# Fitting a minibinder to a bacterial acetyltransferase

A helix-borne tyrosine, offering both an aromatic surface and a hydrogen-bonding hydroxyl, marked the site explored here on an acetyltransferase from Pseudomonas amygdali pv. tabaci. Facing it was the tail of a 69-residue, three-helix minibinder.

Target sequence: MNHAQLRRVTAESFAHYRHGLAQLLFETVHGGASVGFMADLDMQQAYAWCDGLKADIAAGSLLLWVVAEDDNVLASAQLSLCQKPNGLNRAEVQKLMVLPSARGRGLGRQLMDEVEQVAVKHKRGLLHLDTEAGSVAEAFYSALAYTRVGELPGYCATPDGRLHPTAIYFKTLGQPT

Starting binder: SEREQFEEIMQTLLNQIAEIEEAFKKSGKHEAWHKAKLKSLLDDLAAVVETMANGGTVNEALDRLSGDN

The two are predicted to dock like this:
């Protein structure tokens, strides 16, 4: 039963996880999540999104993890490493997604723990993210000790086209030394 | 307290449910997505209520929900 493994996706392993990642996005959006896509998302667009990650993964500026049973992707998260010379201390957490059928197993927490550990290794002492303001996802990040900064009004459209504010969170890592 | 945290999570879900119900009434378009979102929110609420009723922790309830971003 518990054959799911946390893996960092590389340029070399990308093809193995491509379909599972596209399926994860598709099911997440059509299950009601707001992760940057609209309700008309189809699998062709989901594959195009996956393929669009390849250059940044190969360059090392985007780190991508999955929790997978072989090529069946149950959850994923991304860490975008800031490439500005004056921003090498920060990174952004993106696209944390867990299949509805895989919830209740702590996979979101497992992914966030890995993201934070690797961020420290990359000298990224400041992590930031945003999530839909007023959503239960805010409670998830608060429980992981992220600090709420505030909201940006009208930040993005939910898949049904309604504009929503985003809530911005941050966490400092590796304790300043 | 844990009870206050549970109540806050439940109220957040109830507010989200009300917002989606209103959006569906106003437009009627995106019916499939609205129904999926409502089902997801109702399932989340049921999971939180069940966890609390069984003596579980807030963290256990949150693991049954999504941190999508």
């Amino acid at each position: 039963m518990n054959h799911a493994q946390l893996r960092r996706v590389t340029a070399e392993s990308f093809a193995h996880y491509r379909h599972g990642l596209a399926q994860l996005l598709f099911e997440t959006v059509h299950g009601g999540a707001s992760v940057g896509f609209m309700a008309d998302l189809d699998m062709q667009q989901a594959y195009a999104w996956c393929d669009g990650l390849k250059a940044d993964i190969a360059a090392g500026s985007l780190l991508l993890w999955v929790v997978a049973e072989d090529d069946n992707v149950l959850a994923s998260a991304q860490l975008s490493l800031c490439q500005k010379p004056n921003g090498l201390n920060r990174a952004e957490v993106q696209k944390l997604m867990v299949l509805p059928s895989a919830r209740g197993r702590g996979l979101g927490r497992q992914l966030m723990d890995e993201v934070e550990q690797v961020a420290v290794k990359h000298k990224r002492g400041l992590l930031h993210l945003d999530t839909e303001a007023g959503s239960v996802a805010e409670a998830f990040y608060s429980a992981l000790a992220y600090t709420r900064v505030g909201e940006l009004p009208g930040y993005c459209a939910t898949p049904d086209g309604r504009l929503h504010p985003t809530a911005i969170y941050f966490k400092t890592l590796g304790q300043p030394t | 307290s844990e009870r206050e945290q549970f109540e806050e999570i439940m109220q957040t879900l109830l507010n989200q449910i009300a917002e989606i119900e209103e959006a569906f009434k106003k437009s009627g378009k995106h019916e499939a997505w609205h129904k999926a979102k409502l089902k997801s929110l109702l399932d989340d609420l049921a999971a939180v209520v069940e966890t609390m009723a069984n003596g579980g922790t807030v963290n256990e309830a949150l693991d049954r929900l999504s941190g999508d971003n």

All structures, and every verdict on whether a swap helped, hurt or left binding alone, were computed rather than measured.

At the start, the binder's first helix lay against target residues S135 and V136, its second against the target's G32 and D160, and its third against R109 and F140. Its last residue, N69, reached the tyrosine, Y141. Each variant was made from the best design so far, called the parent. Below, residues numbered above 69 belong to the target, and lower numbers belong to the binder unless marked otherwise.

1. The swaps were T to E at position 12, H to R at position 34 and S to H at position 40, and the variant was predicted to underperform the parent by far. In the parent, T12 rested on S135 and V136, H34 hydrogen-bonded to D160, and S40 only grazed the target. The variant could not be placed reliably, so there were no new contacts to explain the loss. It was dropped.

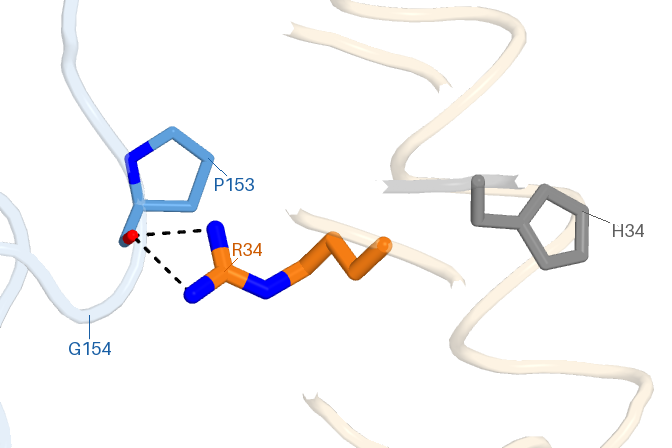
H to R at position 34 near P153 and G154, with the parent overlaid on the new pose, the old side chain gray, the new one orange and target residues blue. In every panel, a dashed line is a polar contact in that particular model; the text goes by what most predictions agree on, which may be fewer bonds.

2. The binder was modified by E to A at position 8, H to N at position 34 and K to R at position 37, and its predicted affinity held about steady. Position 8 made no lasting contact. N34 lost the hydrogen bond to D160, while R37 kept its hold on the target's G32 and added a salt bridge to E132. Elsewhere, E19 lost its bridge to R162. Gains and losses may have cancelled, and the parent stayed.

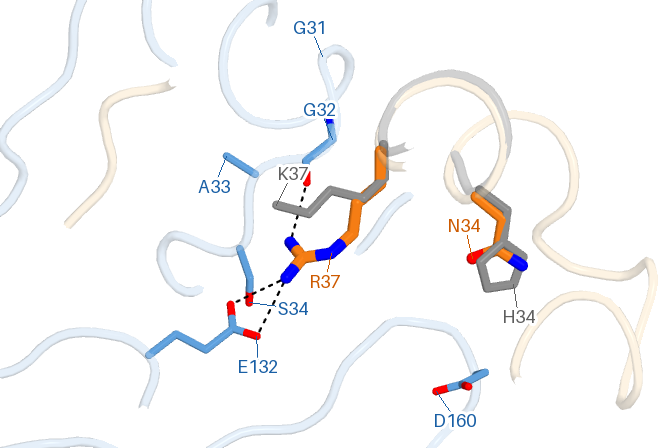
K to R at position 37 and H to N at position 34, with target residues G32, E132 and D160.

3. The variant with N to W at position 59, R to Q at position 64 and N to F at position 69 was modelled as an improved binder. W59 reached beyond R109 to F140, A143 and L144, and Q64 traded packing on G104 for a backbone hydrogen bond to R103. Where N69 had made largely polar contacts, F69 nestled among L96, V98, A137, F140 and Y141. Covering more nonpolar surface probably helped, though no swap was tested alone. This became the parent.

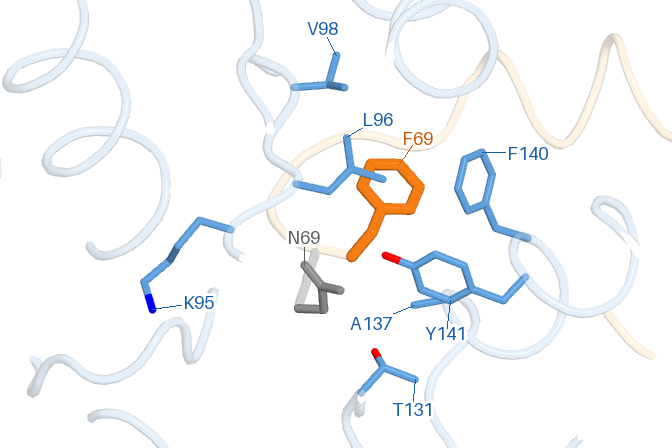
N to F at position 69, with target residues L96, V98, A137, F140 and Y141.

4. Together, W to D at position 59, Q to R at position 64 and G to Y at position 67 slightly increased predicted affinity. D59 exchanged the tryptophan's broad packing for a salt bridge to R109, and R64 hardly met the target. G67 had offered only a backbone hydrogen bond to V98. Y67 filled the pocket lined by L96, V98, A137 and F140 and hydrogen-bonded to the backbone of G108, while F69 now sat by V93, Q94 and L129. Filling both places may have outweighed the lost tryptophan. All three swaps were carried forward.

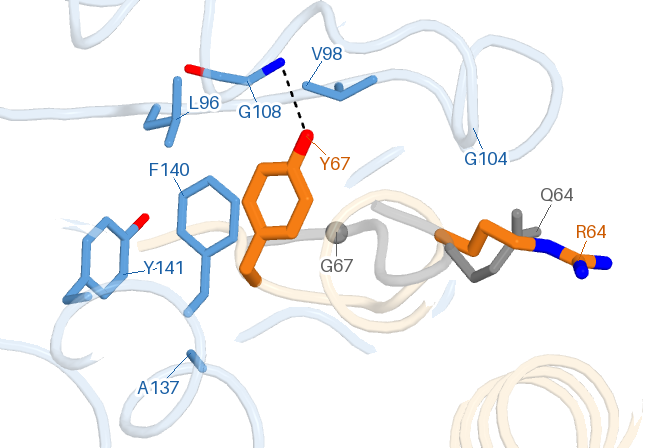
G to Y at position 67 and Q to R at position 64, with the parent overlaid on the new pose, near target residues L96, G104, G108 and F140.

5. Next came H to N at position 34, K to R at position 37 and F to N at position 69, a set predicted to roughly match the parent. N34 gave up the hydrogen bond to D160. R37 paired with E132 but also approached the positively charged R162. N69 replaced the ring's packing with hydrogen bonds to Y141 and the backbone of D130, which may have compensated. The parent was kept.

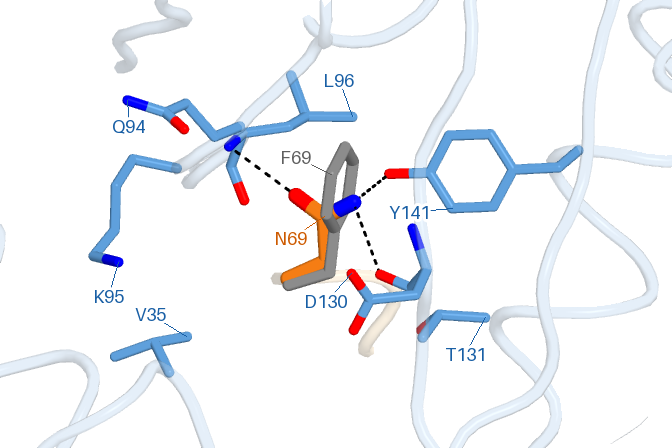
F to N at position 69, with target residues L96, D130 and Y141.

6. With just K to R at position 37 and F to N at position 69, computed affinity stayed about level. R37 again bridged to E132, and N69 kept the backbone pairing with K95 and L96 while bonding to D130 and Y141. This variant differed from the previous one only in retaining H34, suggesting that the histidine's bond to D160 counted for little. Neither swap was adopted.

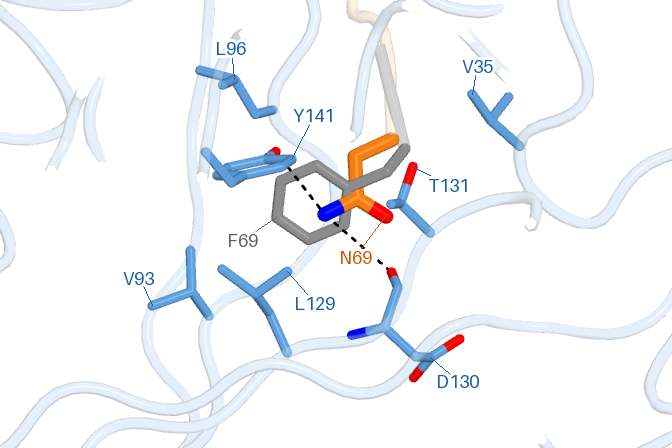
F to N at position 69, with target residues V93, L129, D130 and Y141.

7. The variant carrying L to A at position 65 and F to N at position 69 behaved, in prediction, much like the parent. A65 still touched V136, as the leucine had, so a large side chain seemed unnecessary there. N69 once more traded most of the ring's packing for hydrogen bonds. The parent remained.

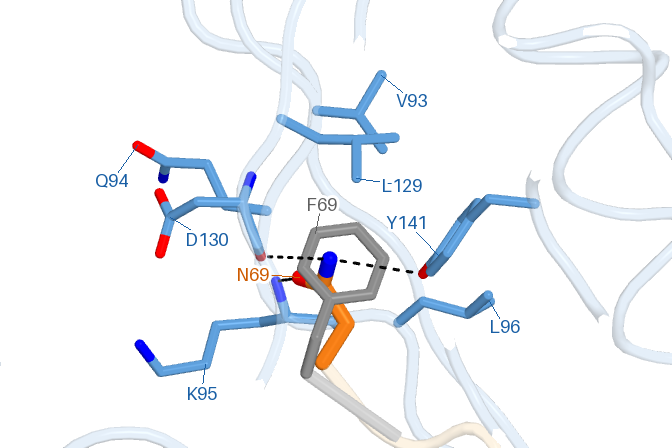
F to N at position 69, with target residues K95, L96, D130 and Y141.

8. Swapping E to A at position 31, H to N at position 34 and F to Q at position 69 left predicted affinity essentially unaltered. Position 31 had no stable contact in either form, and N34 only brushed D160. Q69 preserved the pairing with K95 and L96 and hydrogen-bonded to Y141 and the backbone of V93. Either amide could apparently stand in for phenylalanine, but nothing was carried forward.

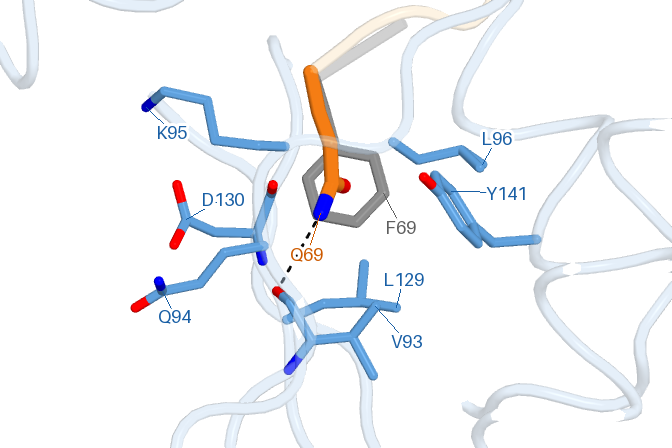
F to Q at position 69, with target residues V93, K95, L96 and Y141.

9. The set of I to L at position 20, Y to I at position 67 and F to N at position 69 stood about even with the parent in predicted binding. Position 20 stayed at the fringe, near R162. I67 lost the tyrosine's hydrogen bonds but still pressed against L96, A137 and F140, and N69 made its familiar polar contacts. An aliphatic side chain thus seemed adequate at position 67 in this setting. The parent was unchanged.

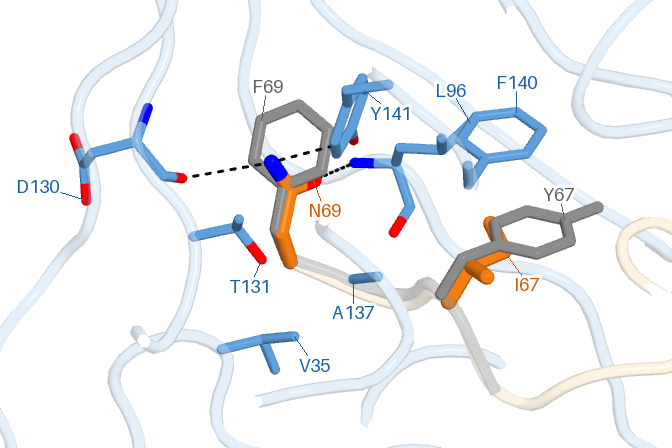
F to N at position 69 and Y to I at position 67, with target residues L96, A137, F140 and Y141.

10. The binder received E to A at position 19 and F to M at position 69, and its predicted affinity rose. A19 gave up a salt bridge to R162 and a hydrogen bond to H164, but also removed a negative charge from beside E132. M69 kept nearly all of the phenylalanine's contacts, including V93, L96, L129 and Y141. A flexible chain may have fitted better than a rigid ring, or easing charge repulsion may have helped; the contacts did not settle which. This became the parent.

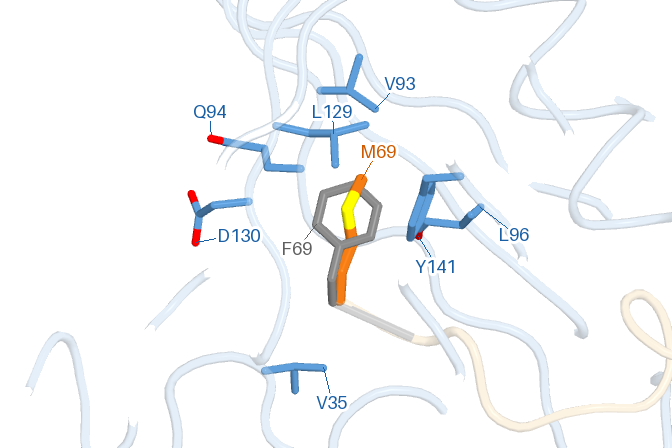
F to M at position 69, with target residues V93, Q94, L96, L129 and Y141.

11. The variant with Y to G at position 67 and M to N at position 69 was modelled as a severely compromised binder. Glycine left the tyrosine's pocket nearly empty. N69 lost the backbone pairing with K95 and L96 and instead met T131 and A137. Asparagine had kept its pairing with L96 alongside Y67 or I67, so a side chain at position 67 probably helped seat the whole tail. The variant was discarded.

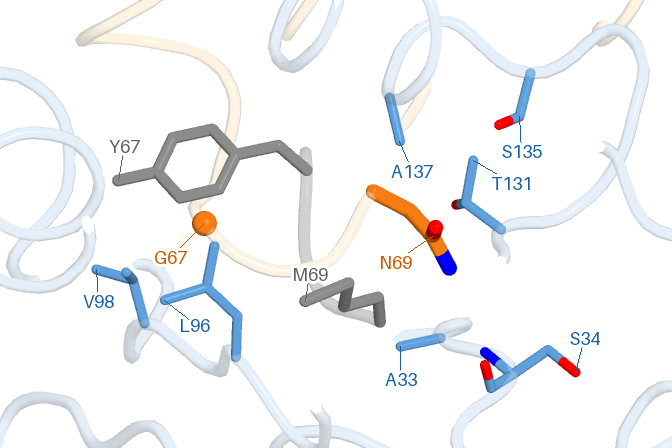
M to N at position 69 and Y to G at position 67, with the parent overlaid on the new pose, near target residues L96, V98, T131 and A137.

12. Changing D to Y at position 68 and M to Q at position 69 decreased predicted affinity. Y68 touched more of the target, but its link to R103 went from a salt bridge to a hydrogen bond. Q69 lost the pairing with K95 and L96 and much of the methionine's nonpolar packing. Either swap could have been responsible, and the parent stayed.

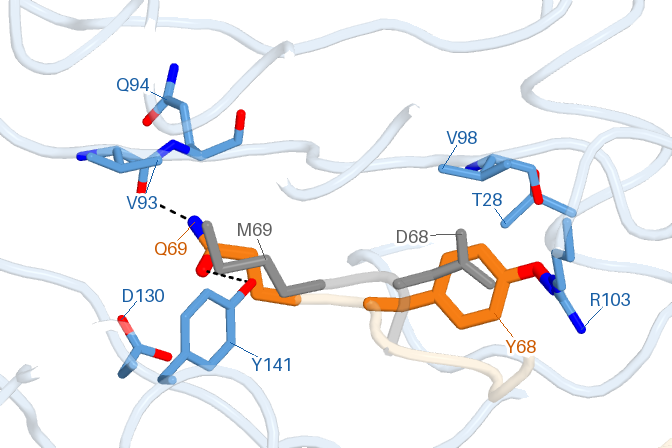
D to Y at position 68 and M to Q at position 69, with target residues T28, V93, R103 and Y141.

13. Here the swaps were Q to M at position 5, Y to I at position 67 and M to Q at position 69, and they were predicted to underperform the parent. Position 5 never settled against the target. I67 no longer reached V98 or G108, and Q69 kept the backbone pairing but lost packing on V93, Q94 and L129. Since I67 had been tolerated earlier, losing methionine seemed the likelier cause. None of these was kept.

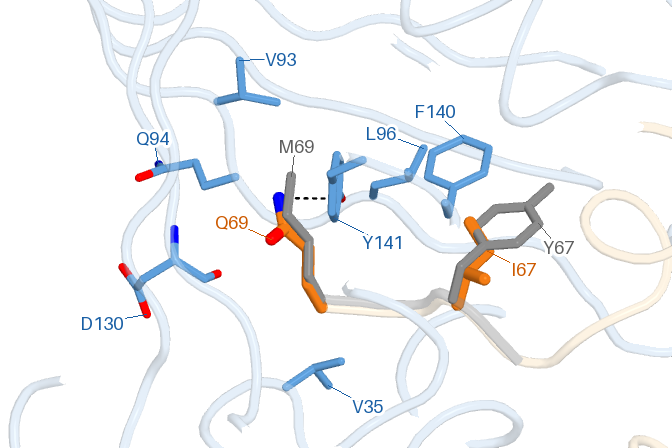
M to Q at position 69 and Y to I at position 67, with target residues V93, L96, F140 and Y141.

14. After I to T at position 20, A to K at position 32 and M to Q at position 69, computed affinity fell. Positions 20 and 32 had little or no contact before or after. Q69 hydrogen-bonded to Y141 but gave up packing against V93, L96 and L129, again suggesting that a polar bond did not repay the loss of methionine's fit. The parent remained.

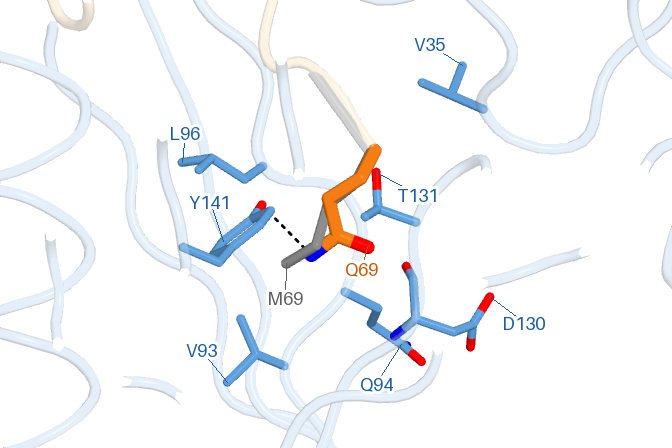
M to Q at position 69, with target residues V93, Q94, L96 and Y141.

15. The variant combining I to L at position 9, Y to H at position 67 and M to Q at position 69 was predicted to be a far weaker binder. Position 9 remained marginal. H67 touched L96, A137 and F140 but lost V98 and G108, and Q69 lost its backbone bond to K95. Isoleucine had reached the same pocket residues in a variant that suffered less, so histidine's polarity may have suited this greasy pocket poorly. The variant was set aside.

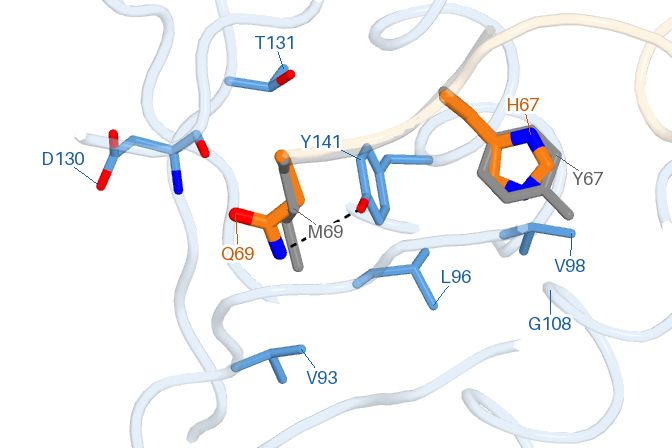
M to Q at position 69 and Y to H at position 67, with target residues L96, V98, G108 and Y141.

16. Introducing W to A at position 33, A to N at position 36 and D to L at position 63 sharply decreased predicted affinity. W33 had spanned the target's G32, A39, P159 and D160 and hydrogen-bonded to its V29 backbone, whereas A33 touched only P159. N36 traded packing on the target's G31 for a bond to the target's H30. L63 lost the hydrogen bonds to the backbone of R105 and G106, a loop whose amide groups probably suited a carboxylate. The losses could not be separated, and the parent stayed.

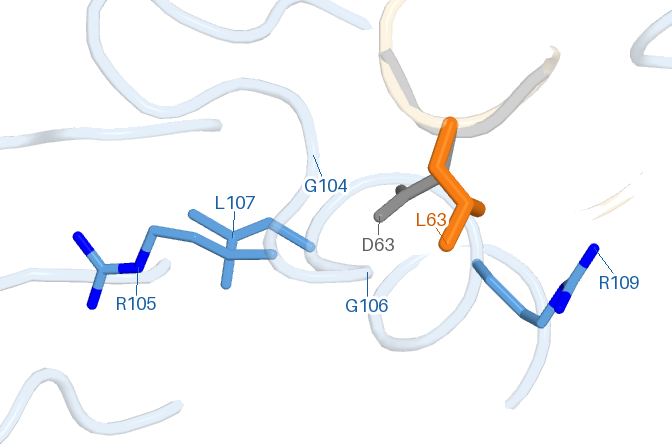
D to L at position 63, with target residues G104, R105, G106 and R109.

17. The combination of D to P at position 59, S to N at position 66 and M to Q at position 69 trailed the parent in predicted binding. P59 lost the salt bridge to R109, although D63 picked one up, and N66 kept the serine's hydrogen bond to R103. Q69 again shed most of the methionine's packing, a plausible cause shared with earlier variants. These swaps were not adopted.

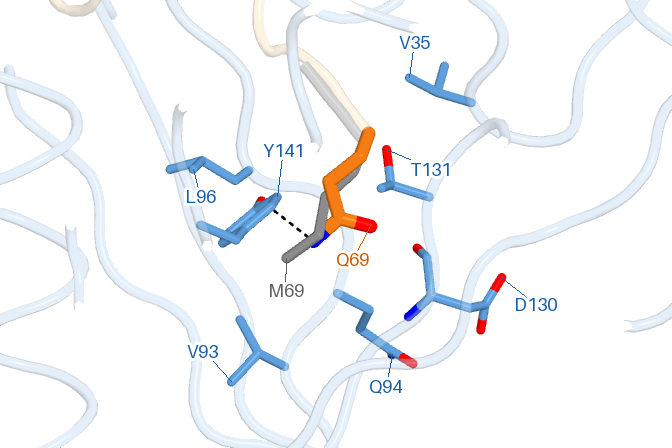
M to Q at position 69, with target residues V93, L96, T131 and Y141.

The best design overall was variant 10, predicted to bind far better than the start. Its net changes were E to A at position 19, N to D at position 59, G to Y at position 67 and N to M at position 69.

Final binder: SEREQFEEIMQTLLNQIAAIEEAFKKSGKHEAWHKAKLKSLLDDLAAVVETMANGGTVDEALDRLSYDM

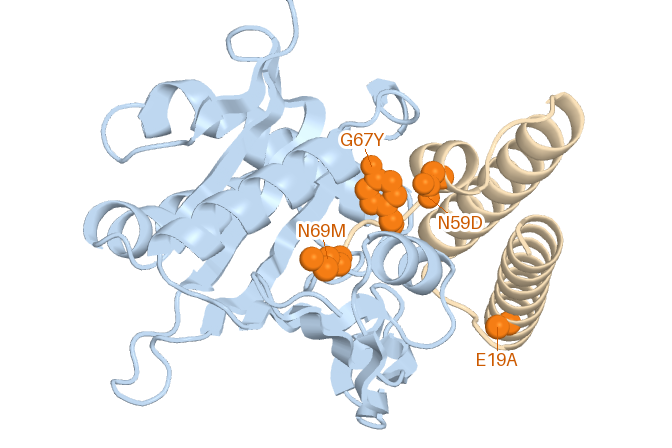
The final complex, with the target pale blue, the binder pale orange and side chains that differ from the start as orange spheres.

For this target, the predictions favored a tail that filled two neighboring pockets while pairing its backbone with K95 and L96. Position 67 called for a sizeable, largely nonpolar side chain against L96, A137 and F140: tyrosine, with isoleucine apparently tolerated. At position 69, methionine against V93, L129 and Y141 featured in the best design, while phenylalanine, asparagine and glutamine looked roughly interchangeable once position 67 was filled. Every variant carried several swaps, so these preferences remained inferences.

Around the tail, the favored design placed acidic side chains at position 59 by R109, position 63 by the R105 and G106 backbone, and position 68 by R103. W33 supplied a broad aromatic contact across the target's loops, and T12, L13 and Q16 covered S135 and V136. Positions 34, 37 and 65 appeared forgiving of the swaps tried. The predictions went against variants that put glycine or histidine at position 67, replaced M69 with an amide, or removed W33 and D63 together, and against the combination of E12, R34 and H40.